# Mutating a minibinder against a DUF6482 family protein

A leucine in a loop of the target, a DUF6482 family protein from an unclassified Pseudomonas, sits ringed by side chains of a three-helix, 69-residue minibinder. All structures and outcomes here are unverified computed predictions, not measurements.

Target: MNKQELFHLAEQGSVDELNLLSLESGIYLLEIRTASHTSMLRNDQDKVMHLRSVEQARLLLEGLPPTPFFLVHASPYNEMCGLDDALQQPLRIPVSLEAWR

Starting binder: SLSEEEMKEILREIIVELIKKYLGPSPSMIEMVEKEMRKMSYEGLVLQLNWVIEEIIKIMRERRERENQ

Computed backbone of the complex, before any changes:
Amino acid sequence: MNKQELFHLAEQGSVDELNLLSLESGIYLLEIRTASHTSMLRNDQDKVMHLRSVEQARLLLEGLPPTPFFLVHASPYNEMCGLDDALQQPLRIPVSLEAWR
Amino acid sequence: SLSEEEMKEILREIIVELIKKYLGPSPSMIEMVEKEMRKMSYEGLVLQLNWVIEEIIKIMRERRERENQ
């Protein structure tokens, strides 16, 4: 979904969680979870949007209704474990959308 | 000497205090992350602490650079 669709869904109370996925490359992706679907935030060219930082994500989401927001790290150690990937779920760190305190 | 469980409790407390101080989530979300950390191994908590520190350093460096603009 794009930013405009995200804001419309959030205003309707239809967004359950936002997950900012921190990748090893220093790129962040925004995952949007609803009751029925999980989607990635996409740009106007329908490509998954690449964010540079947590602060860029907060600026992008300025004005969004209060929504649970998490920072999630894809750890290489979790990927190296192999067999029980569900038991190696990364910790979802809660983050305020209002970050300037 | 500290037991492994006592060391895990210390790590959980440190992670929570960093989250509260620098990341600013609501109290109910803090309770949720505390519950999730109780399921983590000692090694998992060490890795998460290192990662949380790295993310906080990035946030603070970026904020400082913007204030100097």
């Amino acid at each position: 979904m794009n930013k405009q669709e995200l804001f419309h869904l959030a205003e309707q109370g239809s967004v359950d969680e936002l997950n900012l996925l921190s990748l090893e490359s220093g790129i962040y992706l925004l995952e949007i979870r609803t009751a029925s679907h999980t989607s990635m935030l996409r740009n106007d060219q329908d490509k998954v949007m690449h964010l540079r930082s947590v602060e860029q994500a907060r600026l992008l989401l300025e004005g969004l209704p209060p929504t649970p927001f998490f920072l999630v790290h894809a750890s290489p150690y979790n990927e190296m474990c192999g067999l029980d990937d569900a038991l190696q779920q990364p910790l979802r760190i809660p983050v305020s959308l209002e970050a300037w305190r | 000497s500290l037991s492994e469980e006592e060391m895990k409790e210390i790590l959980r407390e440190i992670i929570v205090e960093l989250i509260k101080k620098y990341l600013g989530p609501s109290p109910s979300m803090i309770e949720m992350v505390e519950k999730e950390m109780r399921k983590m191994s000692y090694e998992g908590l060490v890795l998460q602490l290192n990662w949380v520190i790295e993310e906080i350093i990035k946030i603070m460096r970026e904020r400082r650079e913007r204030e100097n603009q």

Each candidate is built from and compared with the best design so far, the incumbent. Mutations are always in the binder.

## E43N + L47F

In helix 3, E43 has no lasting target contact and L47 rests on target Y77. Would these mutations make a poorer predicted binder?

Result: No, a better one, now the incumbent. N43 stays off the target, F47 meets target H73, and binder R66 gains a salt bridge to target E55. Ring-to-ring packing may help, though neither mutation is isolated here.

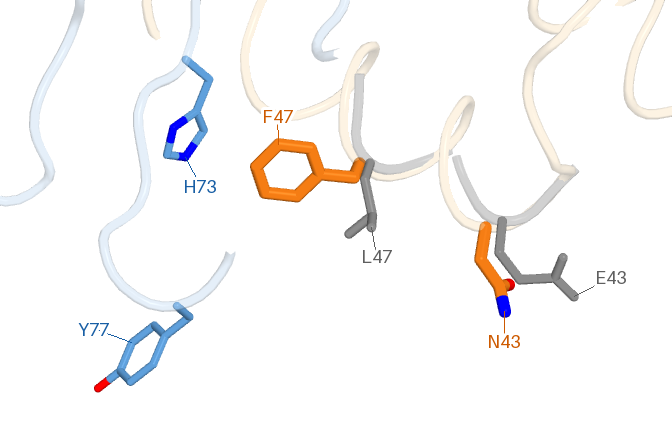
L47F and E43N with target H73 and Y77; old side chains are gray, new ones orange and target residues blue. Only one of the repeated predictions is pictured each time, with dashes for its possible hydrogen bonds; the description keeps to bonds found in a majority of the models.

## M32Q + Q48R

M32 in helix 2 covers target F70, and Q48 in helix 3 touches target L91. Which way does predicted affinity move?

Result: Sharply downward. Q32 leaves F70, and although R48 still touches L91, binder M37 no longer does. These greasy patches probably suit neither an amide at 32 nor a charge at 48.

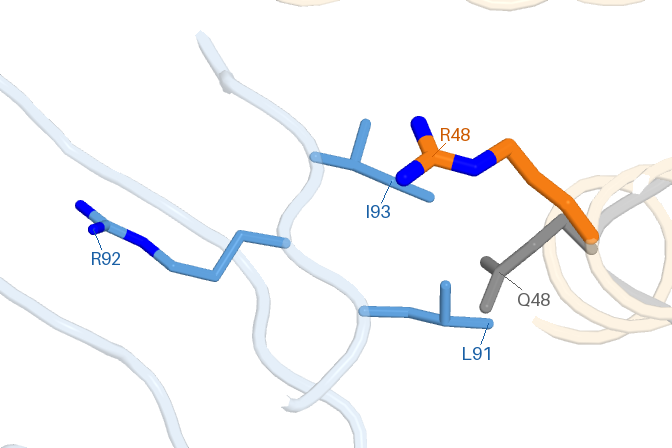
Q48R with target L91, R92 and I93.

## Y22A + M37F

Y22 in helix 1 grazes target W100, and M37 in helix 2 leans on target L91. Is the modelled binder stronger or weaker?

Result: Much weaker. The model cannot place it reliably, so no contacts explain the loss.

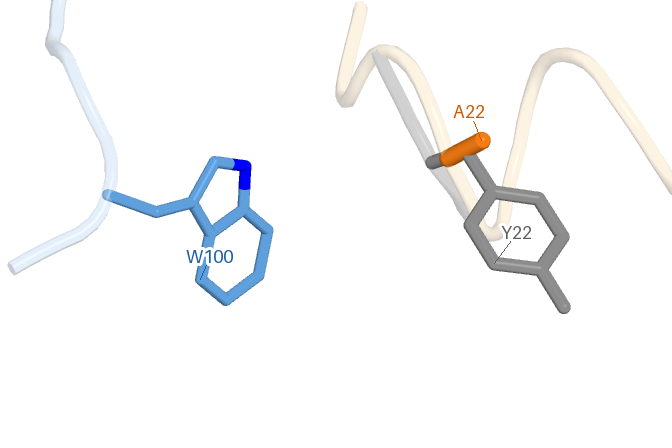
Y22A with target W100.

## G44Y

G44 in helix 3 makes no stable target contact. Does a tyrosine here damage predicted binding?

Result: It does, badly. Y44 reaches target Q89, but that contact does not explain the drop; the ring may fit poorly in this setting.

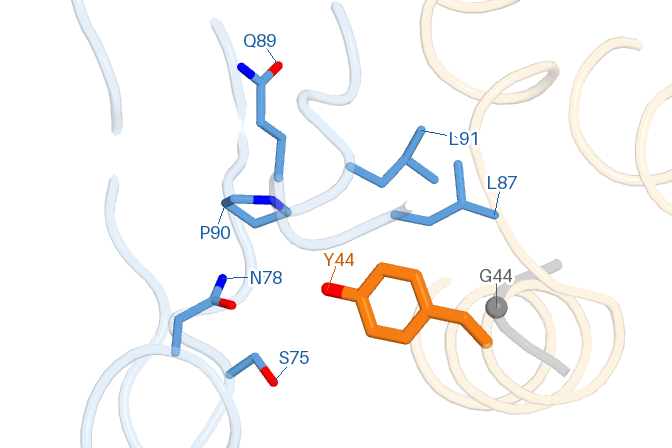
G44Y with target Q89, P90 and L91.

## F47M

Binder F47 lies against target H73. Is the methionine variant predicted to outperform the incumbent?

Result: No, it underperforms. M47 finds no steady partner, and binder R66 loses its salt bridge, although binder W51 regains a hydrogen bond to H73. A ring seems to hold this histidine better than a flexible chain.

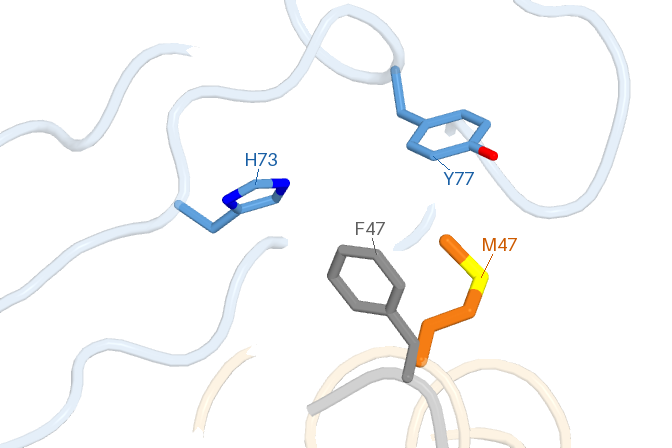
F47M with target H73 and Y77.

## R63E + R66Y

Both helix 3 arginines form salt bridges with target E55; R63 also touches target W100 and lies near the positive target R58. Is this a predicted gain of affinity?

Result: No, affinity falls. Both new residues touch W100, but both bridges vanish, and E55 may repel the added acid.

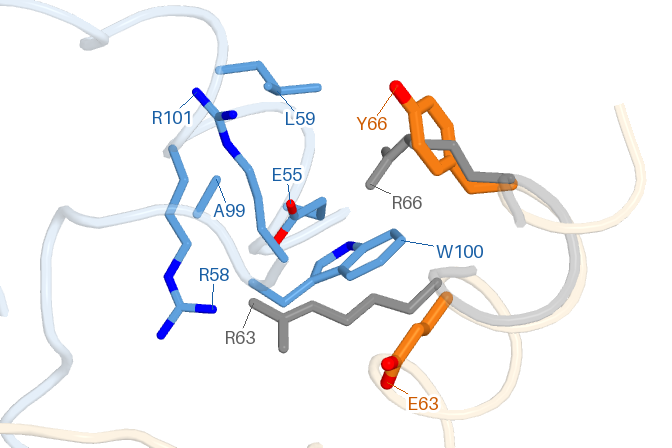
R63E and R66Y with target E55, R58 and W100.

## G44Y + W51F

Binder G44 has no steady partner, while W51 in helix 3 nestles among target S22, L71, V72, H73 and I93. Would this pair make a poorer predicted binder?

Result: No, a better one, which becomes the incumbent. F51 keeps all those neighbours, and Y44 hydrogen-bonds to the target L91 backbone. Since G44Y alone was harmful, the smaller ring at 51 may let the tyrosine settle differently; W51F is untested alone.

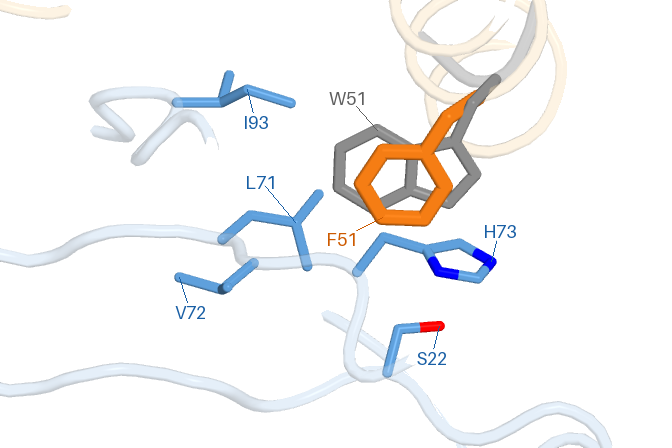
W51F with target S22, L71, V72, H73 and I93.

## Q48W + E62Y

Binder Q48 touches target L91, and E62 in helix 3 hydrogen-bonds to target S53 and touches target E55. Where does computed affinity go?

Result: Steeply down. W48 spans target L91 and I93, but binder V33 and M37 lose L91, and Y62 touches S53 without bonding. Crowding and the lost bond could both contribute.

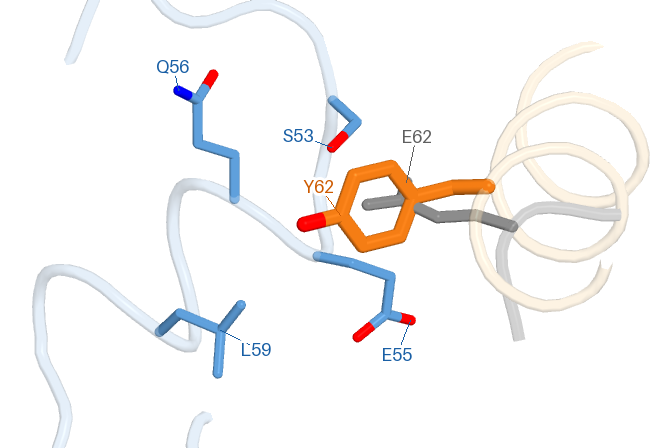
E62Y with target S53 and E55.

## E36Q

E36 in helix 2 only brushes target L91. Does glutamine give a stronger or weaker predicted binder?

Result: Neither; it is comparable, and the incumbent stays. Q36 touches target L91 and R92 and bonds to the R92 backbone, while binder V33 and Y44 lose their hold on L91. The changes may cancel.

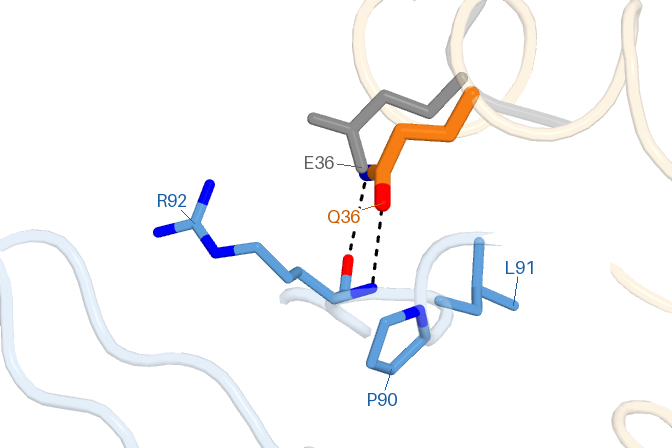
E36Q with target P90, L91 and R92.

## R63Q

Binder R63 bridges to target E55, touches W100 and bonds to its backbone, and sits near target R58. Does glutamine damage predicted binding?

Result: It doesn't; binding improves, giving a new incumbent. Q63 rests against target E55 and W100. A neutral side chain probably relieves repulsion from R58 while binder R66 still pairs with the acid.

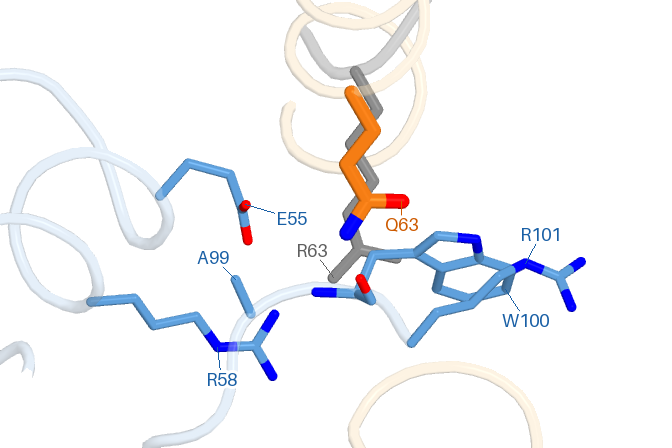
R63Q with target E55, R58 and W100.

## Y44F + F51Y

Binder Y44 bonds to the target L91 backbone, and F51 sits among target S22, L71, V72, H73 and I93. Is this candidate predicted to outperform the incumbent?

Result: No, it falls far short. F44 trades the bond for contacts with target Y77 and Q88 to P90, and Y51 loses S22 and V72. A hydroxyl may fit poorly in that largely nonpolar pocket, though either mutation could be responsible.

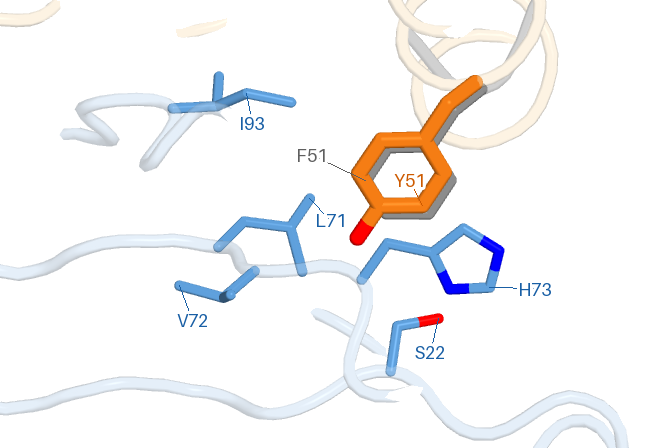
F51Y with target S22, L71, V72, H73 and I93.

## M29Q + E62D

M29 in helix 2 spans target P68, F70 and P94, and binder E62 bonds to target S53. Is a gain of affinity expected?

Result: No, a reduction. D62 keeps the bond, but Q29 retains only P94, and binder L23 loses its backbone bond to target R58. Reduced nonpolar cover at 29 is a plausible cause.

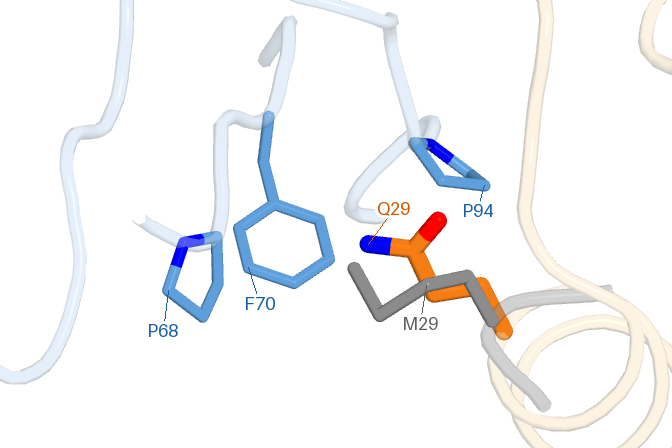
M29Q with target P68, F70 and P94.

## M29Y + E62R

Again binder M29 covers target P68, F70 and P94, and E62 bonds to target S53. Would these replacements make a poorer predicted binder?

Result: Yes, far poorer. Y29 misses F70, and R62 gains a salt bridge to target E55 but loses the S53 bond. Methionine's flexibility may suit this patch better than a rigid ring.

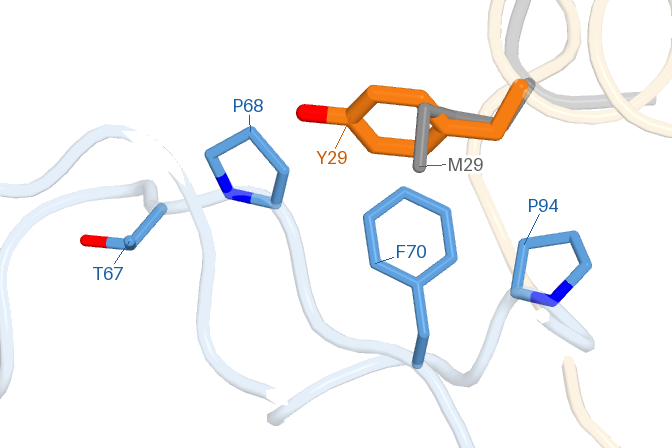
M29Y with target P68, F70 and P94.

## L23I + E36R

L23 in helix 1 touches target V95 and bonds through its backbone to target R58 and S96; binder E36 skims target L91. Which way does modelled affinity move?

Result: Far downward. I23 swaps those contacts for target I93, and R36 bonds to the target P90 backbone but lies beside the positive R92. Lost backbone bonds and repulsion are both plausible causes.

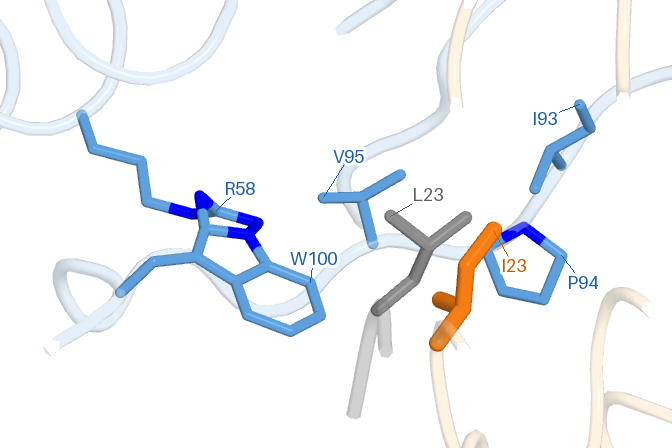
L23I with target R58, I93 and V95.

## L23F

Binder L23 holds target V95, with backbone bonds to R58 and S96. Does phenylalanine make a stronger or weaker predicted binder?

Result: Much weaker. F23 keeps these contacts and adds target L71 and I93, but binder V33 and Y44 lose L91, and F47 loses H73. The larger ring may push its neighbours out of place.

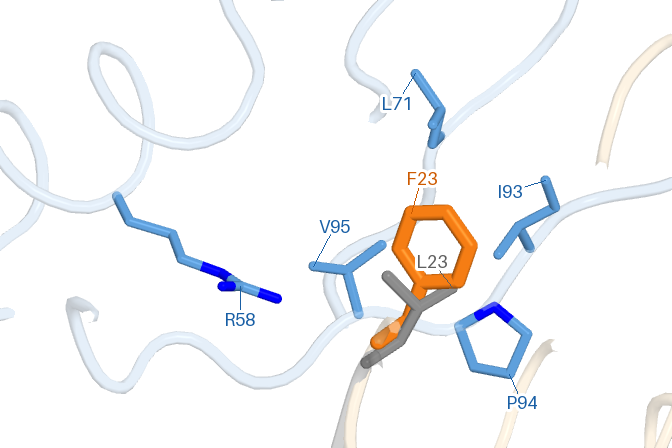
L23F with target R58, L71, I93 and V95.

## I19W + Q48V

I19 in helix 1 lies on target I93 and P94, and binder Q48 touches target L91. Does this pair damage computed binding?

Result: It does, severely. Both positions keep their partners and W19 bonds to the P94 backbone, but the binder shifts: its P25 leaves P94, and its M29 leaves target P68 and F70. Tryptophan's bulk may drive the shift.

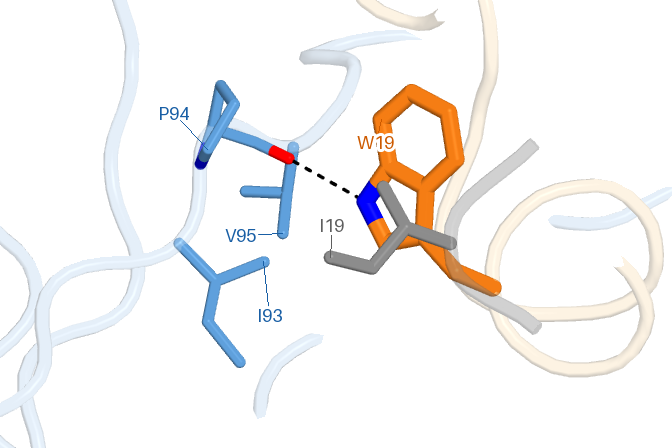
I19W with target I93, P94 and V95.

## S41Y + F47L

S41, in a binder loop, grazes target Q88, and F47 meets target H73. Is this variant predicted to beat the incumbent?

Result: No, it does far worse. No trustworthy bound arrangement emerges, so the cause is unresolved, though F47M also suggested that the ring at 47 matters.

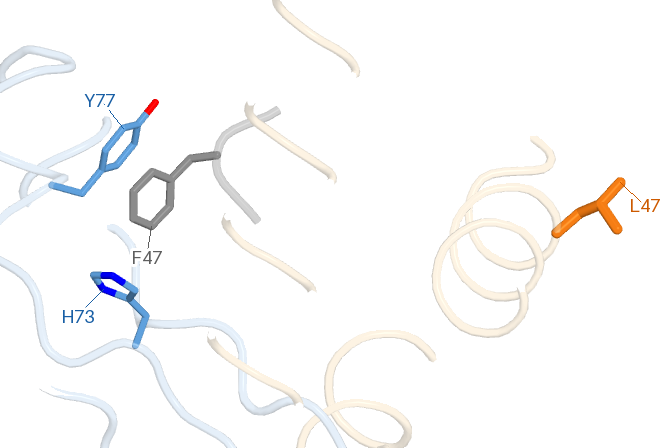
F47L with target H73 and Y77, the variant laid onto the earlier design's pose.

## E36Q + Q48N

Binder E36 skims target L91, and Q48 rests against it. Is this a predicted gain of affinity?

Result: No, affinity is about unchanged, and the incumbent stays. Q36 again bonds to the target R92 backbone and N48 keeps L91, while binder V33, M37 and Y44 lose it. The shorter amide seems tolerated.

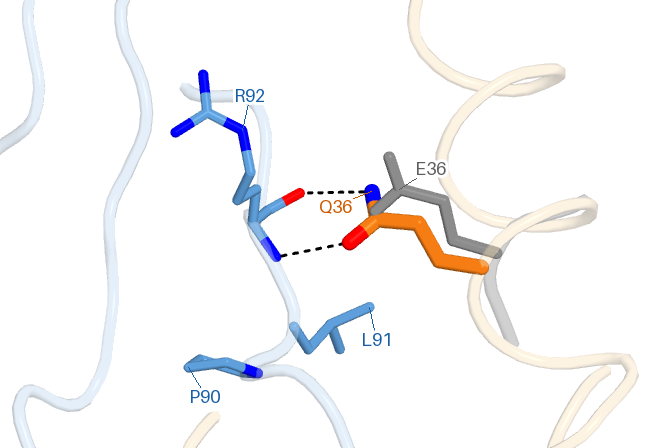
E36Q with target P90, L91 and R92.

## What this target wants

The best design carries E43N + G44Y + L47F + W51F + R63Q. It is predicted to bind far better than the start, with a confidently modelled interface.

Final binder: SLSEEEMKEILREIIVELIKKYLGPSPSMIEMVEKEMRKMSYNYLVFQLNFVIEEIIKIMREQRERENQ

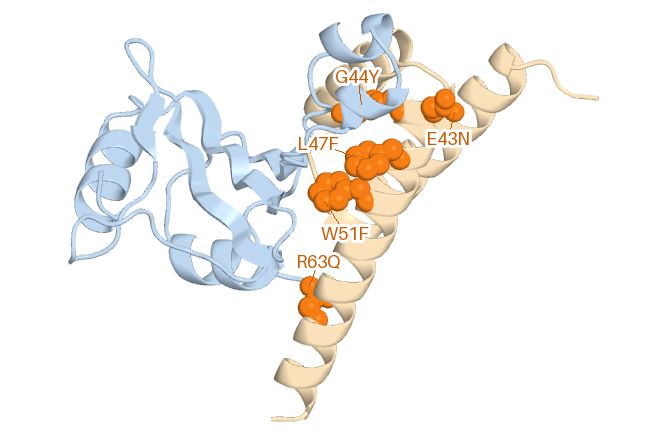
The final complex, with target pale blue, binder pale orange and side chains that differ from the start as orange spheres.

The predictions favor moderately sized nonpolar side chains over target P68, F70 and L91 to V95, supplied by binder I19, L23, M29, M32, V33, M37, M40 and V52. Leucine is preferred at 23, where the backbone bonds to target R58 and S96. Helix 3 does best with phenylalanine at 47 against target H73, phenylalanine at 51 beside target L71 and I93, and a modest amide at 48. Tyrosine at 44 is favored only in the company of F51.

At the polar edge, the best design bonds binder E55 and K58 to target Y28, and binder E62 to target S53. The predictions favor neutral glutamine at 63, with R66 kept opposite target E55.

They discourage extra bulk at 23 and, less certainly because the mutations came in pairs, bulk at 19 or 48, polar replacements for M29 and M32, and positive charge near target R92. New contacts are no guarantee of predicted gain when they displace existing ones.